# Edits to a minibinder against a bacterial 2'-5' RNA ligase

## The starting design

The starting design is a helical minibinder of 66 residues, and modelling gives it no settled position on its target, a 2'-5' RNA ligase from candidate-phyla bacteria. All structures and all gains, losses and ties below are computed, not measured. Each candidate is compared with its parent, the best design so far.

Target sequence: MAYLVVAYPKISEFDFNWIQEYRSKNDPRYFNVVKPHFTIVFATGDISQEEFIQEAKKQTENIQQFDFELNIATINQDDSKEYYHEFLVPEKGYAAIVKLHDKLYSGAFYKNLRFDIDFIPHVGIGNADDVQESKKRVDSLNAKSVSIIGKVDTLDILEYKDGKVSTIDQIKLLCQSPNTKNTPLSLQSA

Starting binder sequence: LEEFLREMEEDYNRSSFRSAEDFDDFAERYIRRFADNPDLRSSENREEFLEKLEDLREEFDELGRL

Computed backbone of the complex, before any changes:
């Protein structure tokens, strides 16, 4: 039994259905396990449910909602070296996700931070044993200029049990102020 | 055997692994403890132990992928 923190992104129904159809054909390992998501804190088995929920809420109490655009497809070899993940990666929102991940791993979760796995913000959409197949898939996606725009406004705390995930709590992120969001840095520094 | 495997699983559940090497160290400790206990040695017990250890390795690998 383990717990994790994910963001189920808010995207259009059209884009969600497109991702799910793509994953139904190309992501046999994860299509039936979890919905399209950003992983923020990876599955953790050595912390009680109560402690996990309390830490996740503590570390995220001042985190603001953010917009993203998934517009890059890339291959990422699994840590096992036996197969390849195919990721959609956000250009817009990349830094926000990295900072959120690092913030969550700055307290009680720090002991579980994997030092042998690079953190790459992504939504997983495929996997293959053959890198040539993964290469063809990601080249096709990039040639079409795939662009999926959305928002992260909520984090889900999931329980992973018996090969399935379920939401056990949710964290609403802070709303952005329109005035703060729209103020250029050059005007502030003048 | 059942008590040994339960202890191993409880220890796994309490462990914080920061790398695949940390899991390998955990596995090596239990392989050594199994081998050092003559009361556990049999071909049947060895097969069950190795199967359980492989199950834990597969779980460890899967948790890093979600």
């Amino acid at each position: 039994m383990a717990y994790l923190v994910v963001a189920y992104p808010k995207i259009s129904e059209f884009d969600f259905n497109w991702i799910q159809e793509y994953r139904s054909k190309n992501d046999p390992r994860y299509f039936n396990v979890v919905k399209p998501h950003f992983t923020i804190v990876f599955a953790t088995g050595d912390i009680s449910q109560e402690e996990f929920i309390q830490e996740a809420k503590k570390q995220t109490e001042n985190i603001q909602q953010f917009d993203f655009e998934l517009n890059i497809a890339t291959i990422n070899q699994d840590d096992s070296k036996e197969y390849y993940h195919e990721f959609l990666v956000p250009e817009k929102g990349y830094a926000a996700i990295v900072k959120l991940h690092d913030k969550l791993y700055s307290g009680a979760f720090y002991k579980n931070l994997r030092f042998d796995i690079d953190f790459i913000p992504h939504v997983g959409i495929g996997n293959a044993d053959d890198v040539q197949e993964s290469k063809k898939r990601v080249d096709s996606l990039n040639a079409k200029s795939v662009s999926i725009i959305g928002k992260v406004d909520t984090l889900d705390i999931l329980e992973y049990k018996d090969g399935k995930v379920s939401t056990i709590d949710q964290i609403k992120l802070l709303c952005q102020s329109p005035n703060t969001k729209n103020t250029p840095l050059s005007l502030q520094s003048a | 055997l059942e008590e040994f495997l339960r202890e191993m699983e409880e220890d796994y559940n309490r462990s914080s692994f920061r790398s695949a090497e940390d899991f390998d160290d955990f596995a090596e400790r239990y392989i050594r403890r199994f081998a050092d206990n003559p009361d556990l040695r049999s071909s049947e017990n060895r097969e069950e132990f190795l199967e359980k250890l492989e199950d834990l390795r597969e779980e460890f690998d899967e948790l890093g992928r979600l």

## Helices 1 and 3

The complex between the target and the p.Arg14Ala candidate is predicted to be about as tight as the parent's. Removing this long, positive side chain from helix 1 leaves the binder without a reliable pose, so no contact can be assessed. The starting design remains the parent.

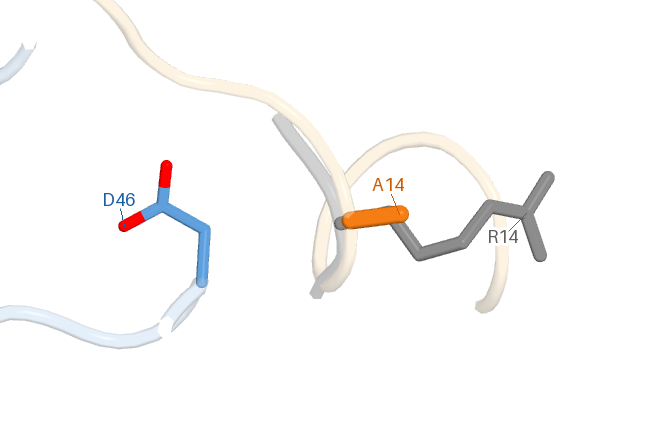
Close-up of p.Arg14Ala with target Asp46, showing the old side chain in gray, the new one in orange and the target in blue. Dashes in these pictures mark polar contacts in a single prediction; a bond that most other predictions lack is treated as absent in the text.

Applied to helix 3, p.Glu62Phe yields a far tighter predicted binder, which becomes the parent. A defined pose emerges, with Phe62 lying against target Tyr30, Val33 and Tyr160 and its backbone hydrogen-bonded to Tyr30. This aromatic and aliphatic patch probably suits a phenyl ring much better than a carboxylate, which is costly to take out of water.

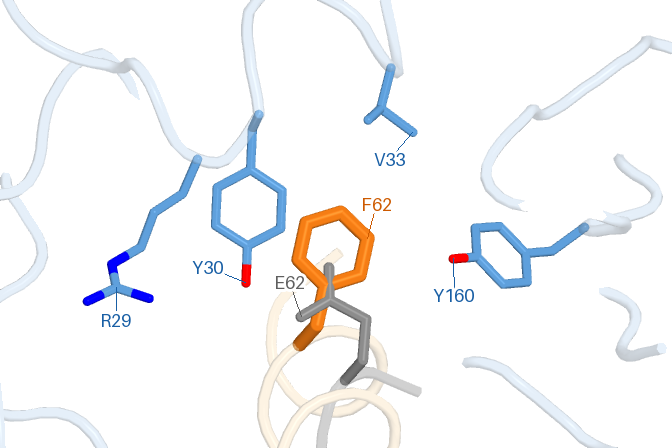
Close-up of p.Glu62Phe with target Arg29, Tyr30, Val33 and Tyr160.

Together, p.Ser19Thr, p.Asp61Glu, p.Gly64Ala and p.Arg65Met are expected to leave binding about as it is, and the parent stays. Met65 gives up arginine's hydrogen bonds to target Asn76 and Gln77 and its salt bridge to Asp79, but keeps His85 and reaches Phe87. Glu61 rests on target Ser80, without aspartate's close approach to the like-charged Asp78. Contacts at binder positions 19 and 64 are unchanged. Gains and losses may cancel.

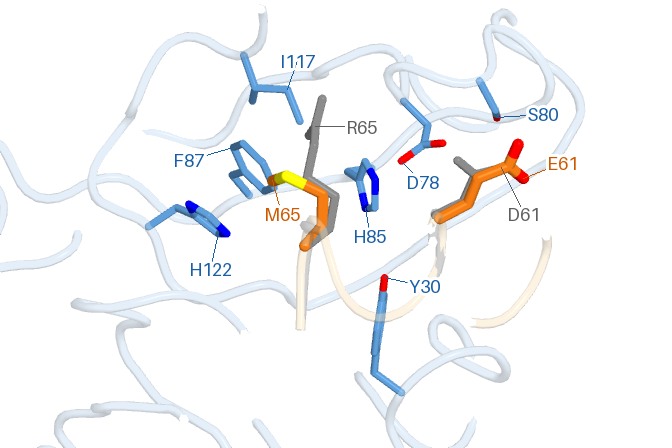
Close-up of p.Arg65Met and p.Asp61Glu with target Tyr30, Asp78, Ser80, His85, Phe87, Ile117 and His122.

Set against the parent, the candidate with p.Asn13Ser, p.Phe60Trp, p.Phe62Trp and p.Arg65Lys shows inferior predicted binding and is dropped. Both tryptophans keep the partners of the phenylalanines they replace, and Ser13 remains peripheral. Lys65 forms salt bridges with target Asp78 and Asp79 but loses the hydrogen bonds to Asn76 and Gln77. That loss or the bulkier rings could be responsible.

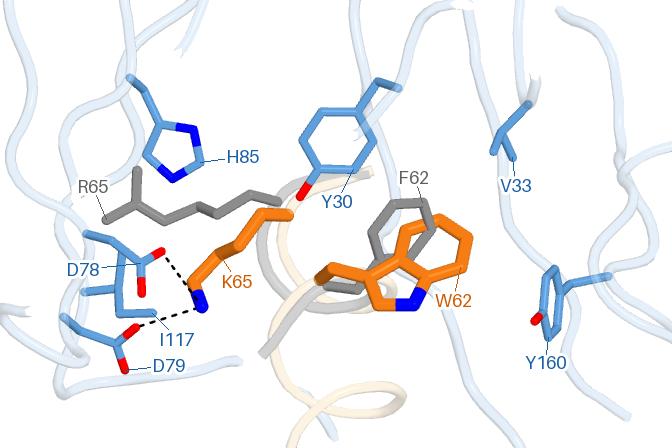
Close-up of p.Arg65Lys and p.Phe62Trp with target Tyr30, Val33, Asp78, Asp79, His85, Ile117 and Tyr160.

## The C-terminus and the loop after helix 1

The p.Leu66Ile candidate is predicted to bind less tightly than the parent and is not kept. The binder's terminal leucine nestles among target Leu4, Tyr30, Val34 and Tyr160, with a backbone hydrogen bond to Thr39. Isoleucine adds a backbone bond to target His37 but loses Val34. Branching closer to the backbone apparently makes it a poorer fit for this hydrophobic pocket.

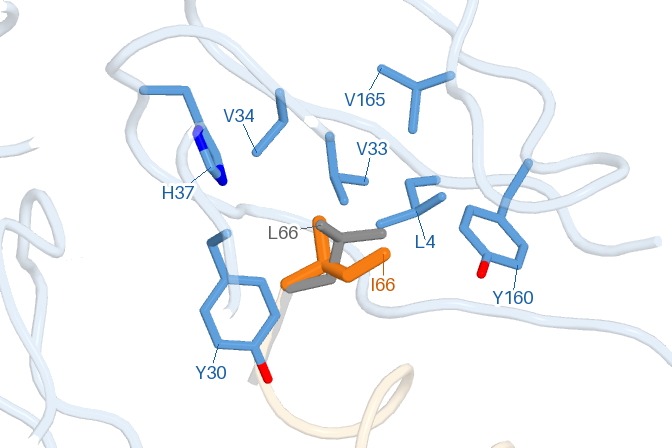
Close-up of p.Leu66Ile with target Leu4, Tyr30, Val33, Val34, His37, Tyr160 and Val165.

Applying p.Arg14Ala, p.Ser16Pro, p.Ala20Val and p.Gly64Ser yields a tighter predicted binder, and all four are carried forward. Ser64 hydrogen-bonds to target Arg114, which glycine only grazed. Pro16 stays against target Asp46 and may stiffen the loop, although serine's bond to Asn112 is lost. Val20 keeps the backbone bond to target Asp116, Ala14 stays marginal, and binder Phe62 now also meets target Arg29. No single edit can be credited.

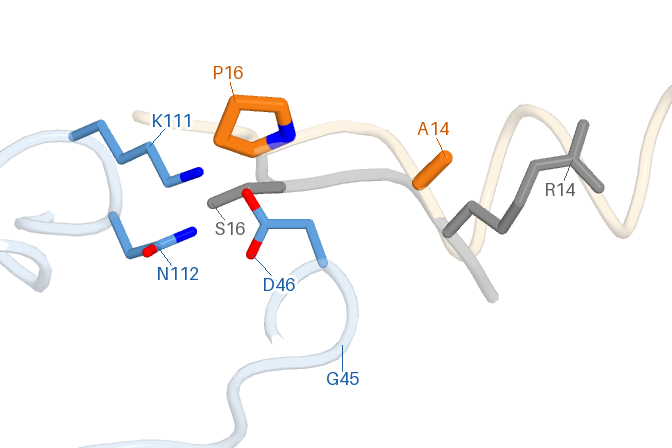
Close-up of p.Ser16Pro and p.Arg14Ala with target Gly45, Asp46, Lys111 and Asn112.

The edit p.Arg65Tyr is expected to leave binding essentially unchanged, so the parent retains arginine. Tyrosine forfeits the bonds to target Asn76 and Gln77 and the Asp79 salt bridge. It keeps His85 and Ile117, leans on Asp78 and hydrogen-bonds to the Asp79 backbone. A broad ring with a polar tip seems able to stand in for the charge.

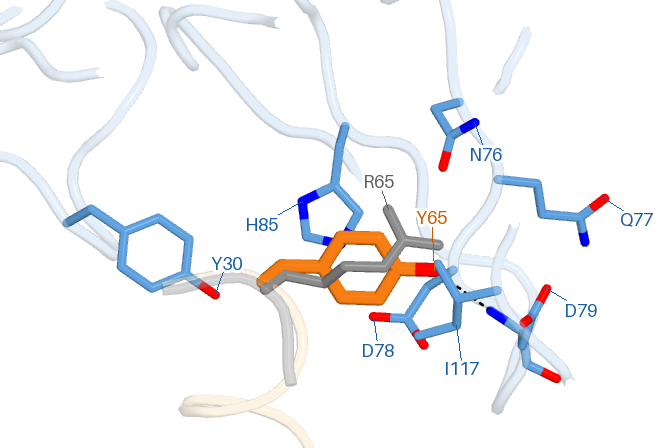
Close-up of p.Arg65Tyr with target Tyr30, Asn76, Gln77, Asp78, Asp79, His85 and Ile117.

Compared with the parent, the candidate carrying p.Pro16Tyr, p.Arg18Ser, p.Ser19Asp and p.Asp61Asn has far inferior predicted binding and is discarded. In the parent, Arg18 lies along target Tyr110, Lys111 and Phe115 and hydrogen-bonds to their backbones. Ser18 keeps none of this grip. Tyr16 has no stable partner, binder residues 19 and 20 leave target Asp116, and Asn61 makes only glancing contact. Release of the loop is the likely cause.

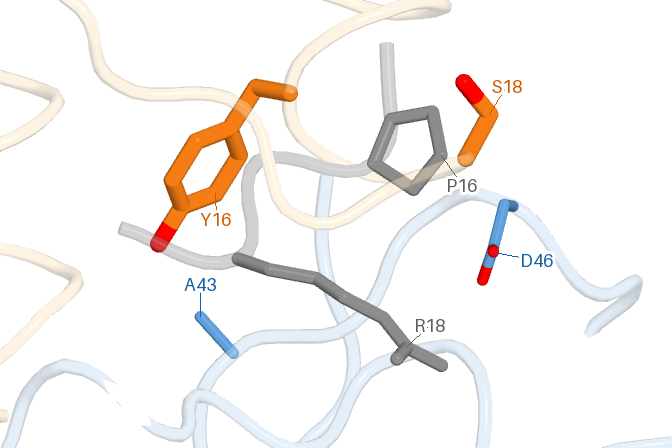
Close-up of p.Arg18Ser and p.Pro16Tyr with target Ala43 and Asp46, the old binder laid onto the new pose.

## Helix 3 and the loop leading into helix 2

With p.Ser15Thr, p.Asp61Ser, p.Phe62Ile and p.Arg65Tyr, the complex is predicted to be about as tight as the parent's, and the parent stands. Ile62 holds target Arg29 and Tyr30 but loses Val33 and Tyr160. Ser61 removes the negative charge beside target Asp78 and hydrogen-bonds to Arg29, which may compensate. Tyr65 sits much as it does alone, and Thr15 only brushes target Asp46.

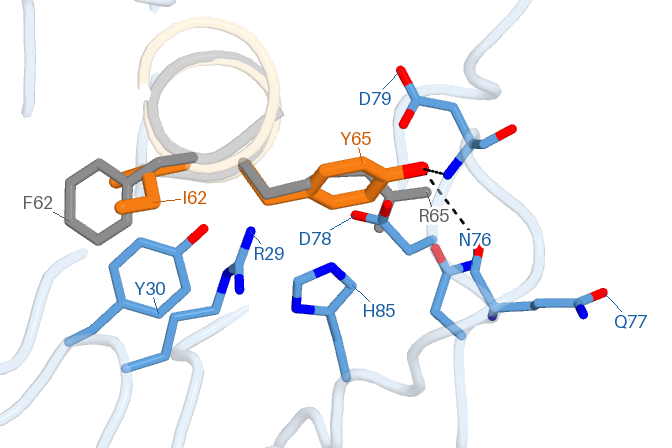
Close-up of p.Arg65Tyr and p.Phe62Ile with target Arg29, Tyr30, Asn76, Gln77, Asp78, Asp79 and His85.

The combination of p.Ser15Tyr, p.Pro16Glu, p.Leu63Phe and p.Arg65Glu yields a far looser predicted binder and is set aside. No dependable pose remains, so explanations rest on the parent's contacts. Glu65 would face target Asp78 and Asp79, and Glu16 target Asp46, inviting repulsion. Phe63 might also crowd the space leucine occupies by target Ala43 and Tyr160.

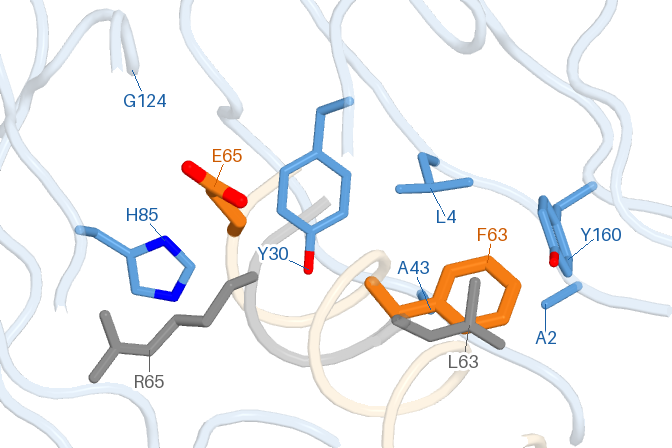
Close-up of p.Arg65Glu and p.Leu63Phe with target Ala2, Leu4, Tyr30, Ala43, His85, Gly124 and Tyr160.

Jointly, p.Asn13His, p.Arg18Ala, p.Ser19Lys and p.Val20Trp are expected to weaken binding greatly, and none is kept. Ala18 makes only a backbone bond to target Arg114 in place of arginine's network. Lys19 hardly reaches target Asp116, and Trp20 trades its bond with that residue for contact with Ser80. New hydrogen bonds, from binder His13 to target Met1 and binder Asp61 to target Tyr83, apparently cannot offset the displaced loop.

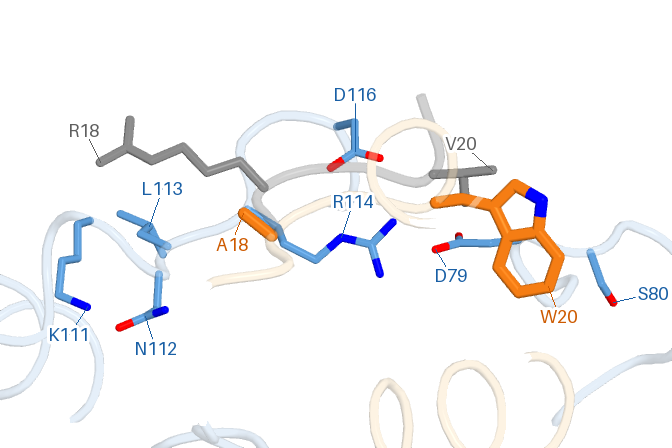
Close-up of p.Arg18Ala and p.Val20Trp with target Asp79, Ser80, Lys111, Asn112, Leu113, Arg114 and Asp116.

Measured by prediction against the parent, the candidate with p.Arg18Tyr, p.Phe62Met, p.Ser64Tyr and p.Leu66Met is a far inferior binder and is dropped. Helix 3 and the terminus keep most partners: Met62 loses target Arg29, Tyr64 still bonds to Arg114, and Met66 adds Val165. Tyr18, however, shifts to target Asp46 and Asn112, and binder residues 19 and 20 lose target Asp116. The loop is again the main suspect, though its effect is not isolated.

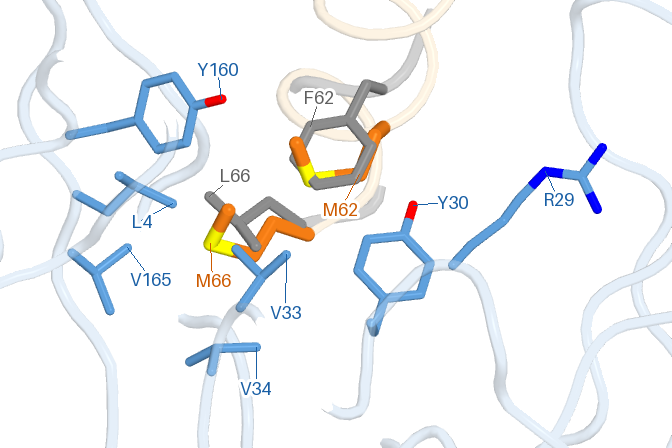
Close-up of p.Leu66Met and p.Phe62Met with target Leu4, Arg29, Tyr30, Val33, Val34, Tyr160 and Val165.

The p.Val20Leu candidate is predicted to bind about as tightly as the parent, which keeps valine. This helix 2 residue bonds to target Asp116 through its backbone, as alanine, valine and leucine all do. Modest changes in side-chain size therefore seem tolerated, although the bond is absent in the tryptophan-bearing candidate.

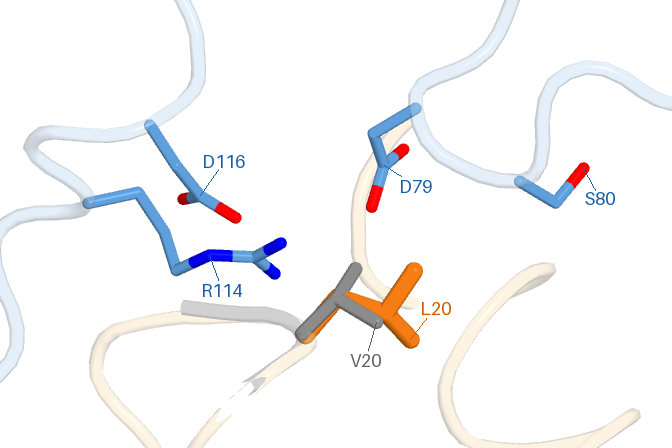
Close-up of p.Val20Leu with target Asp79, Ser80, Arg114 and Asp116.

## Helix 3 and its flanking contacts

On its own, p.Phe62Leu yields a looser predicted binder, so phenylalanine stays. Leucine keeps target Tyr30 and Tyr160 but loses Arg29 and Val33. Binder Glu59 gains contact with target Tyr160, while binder Arg18 loses its backbone bond to target Phe115. The ring probably covers this patch more fully. Isoleucine's earlier tie comes with other edits that may mask a similar cost.

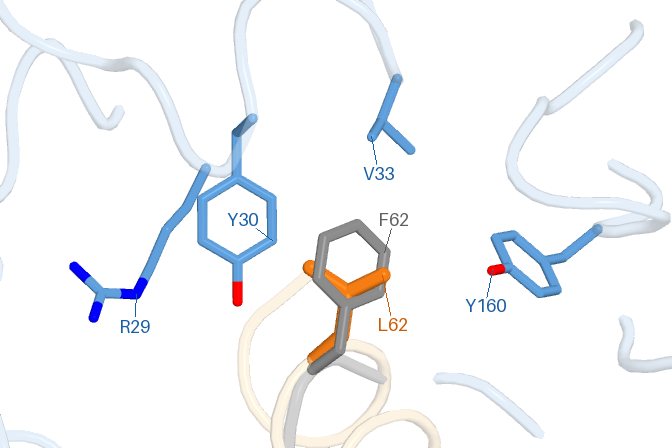
Close-up of p.Phe62Leu with target Arg29, Tyr30, Val33 and Tyr160.

The edits p.Phe17Leu, p.Leu63Ile, p.Ser64Tyr and p.Arg65Lys are expected to weaken binding sharply and are not retained. Tyr64 lies against target Phe42, Arg114 and Ile117 without serine's hydrogen bond. Lys65 keeps target Asn76 and His85 but loses Gln77, Asp79 and Ile117, while Ile63 keeps leucine's partners. Leu17 has no lasting contact, and the unedited Arg18 loses target Phe115 and its bond to Tyr110. Both the loop and helix 3 appear to be disturbed.

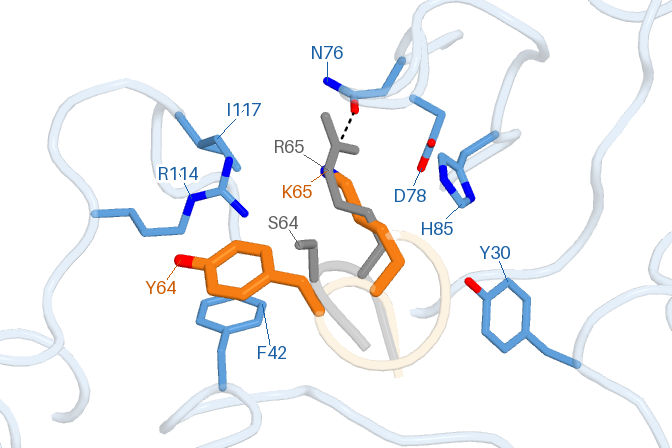
Close-up of p.Arg65Lys and p.Ser64Tyr with target Tyr30, Phe42, Asn76, Asp78, His85, Arg114 and Ile117.

Set beside the parent, the candidate with p.Pro16Asp, p.Arg57His, p.Leu63Ile and p.Leu66Asn shows far inferior predicted binding and is discarded. Its placement is too uncertain to assign contacts. Plausibly, Asn66 brings a polar amide into leucine's hydrophobic pocket and Asp16 is repelled by target Asp46, but the edits cannot be separated.

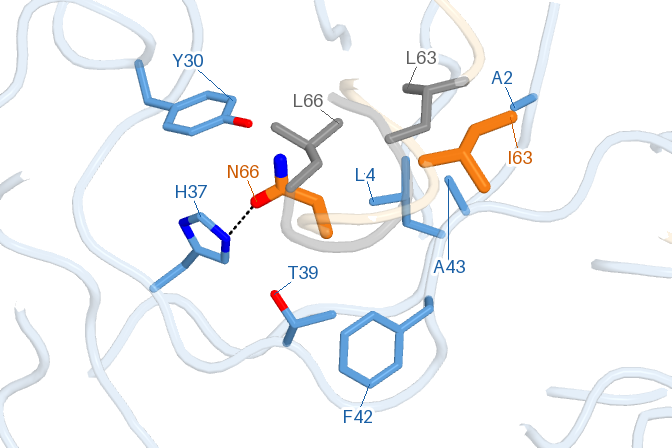
Close-up of p.Leu66Asn and p.Leu63Ile with target Ala2, Leu4, Tyr30, His37, Thr39, Phe42 and Ala43.

With p.Asn13Lys, p.Leu53Ile, p.Asp61Ser and p.Arg65Tyr, the complex is predicted to be tighter than the parent's, and this candidate takes its place. Ser61 sheds the charge near target Asp78 and hydrogen-bonds to Asp79. Tyr65 lies against target Asp78, Asp79, His85 and Ile117, and the unedited Arg57 gains a salt bridge and a hydrogen bond with Asp79. Lys13 stays peripheral and Ile53 has no steady target partner. Since Tyr65 alone is neutral, a better overall match to the acidic loop is a reasonable, unproven explanation.

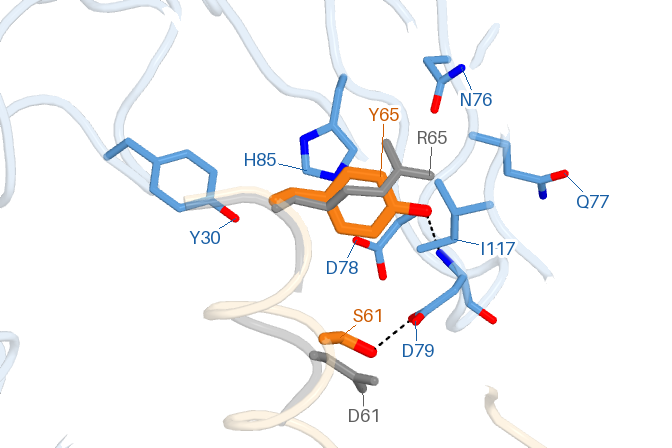
Close-up of p.Arg65Tyr and p.Asp61Ser with target Tyr30, Asn76, Gln77, Asp78, Asp79, His85 and Ile117.

## The whole interface

The best design overall carries p.Asn13Lys, p.Arg14Ala, p.Ser16Pro, p.Ala20Val, p.Leu53Ile, p.Asp61Ser, p.Glu62Phe, p.Gly64Ser and p.Arg65Tyr. It has a confidently modelled interface and is predicted to bind far more tightly than the starting design.

Final binder sequence: LEEFLREMEEDYKASPFRSVEDFDDFAERYIRRFADNPDLRSSENREEFLEKIEDLREEFSFLSYL

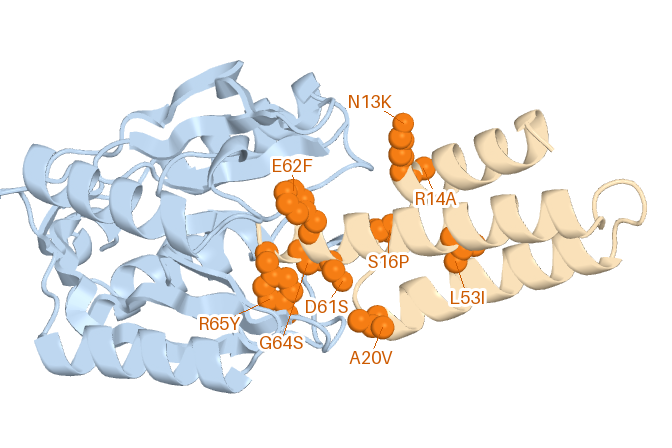
The whole final complex, with the target in pale blue, the binder in pale orange and side chains that differ from the start as orange spheres.

The predictions favor a hydrophobic anchor at the binder's C-terminal end. Phe62 covers target Arg29, Tyr30, Val33 and Tyr160, and Leu66 fits among Leu4, Tyr30, Val34 and Tyr160. Single edits support both, and show that shape matters as well as hydrophobicity. Beside them, Leu63 meets target Ala43 and Tyr160, while Phe60 and the small, hydrogen-bonding Ser64 engage Arg114.

Facing target Asp78 and Asp79, the predictions favor neutral or positive side chains: serine at binder position 61, arginine at 57, and tyrosine or arginine at 65, where a long side chain also reaches target His85 and Ile117. In the binder's loop, they favor keeping Arg18 along target Tyr110, Lys111 and Phe115, with a modest aliphatic residue at 20 whose backbone bonds to target Asp116.

Glutamate at binder position 62, leucine there in place of phenylalanine, and isoleucine at 66 are best avoided. On the weaker evidence of combined edits, the predictions also disfavor replacing Arg18, placing acids at 16 or 65, and putting a polar residue at 66.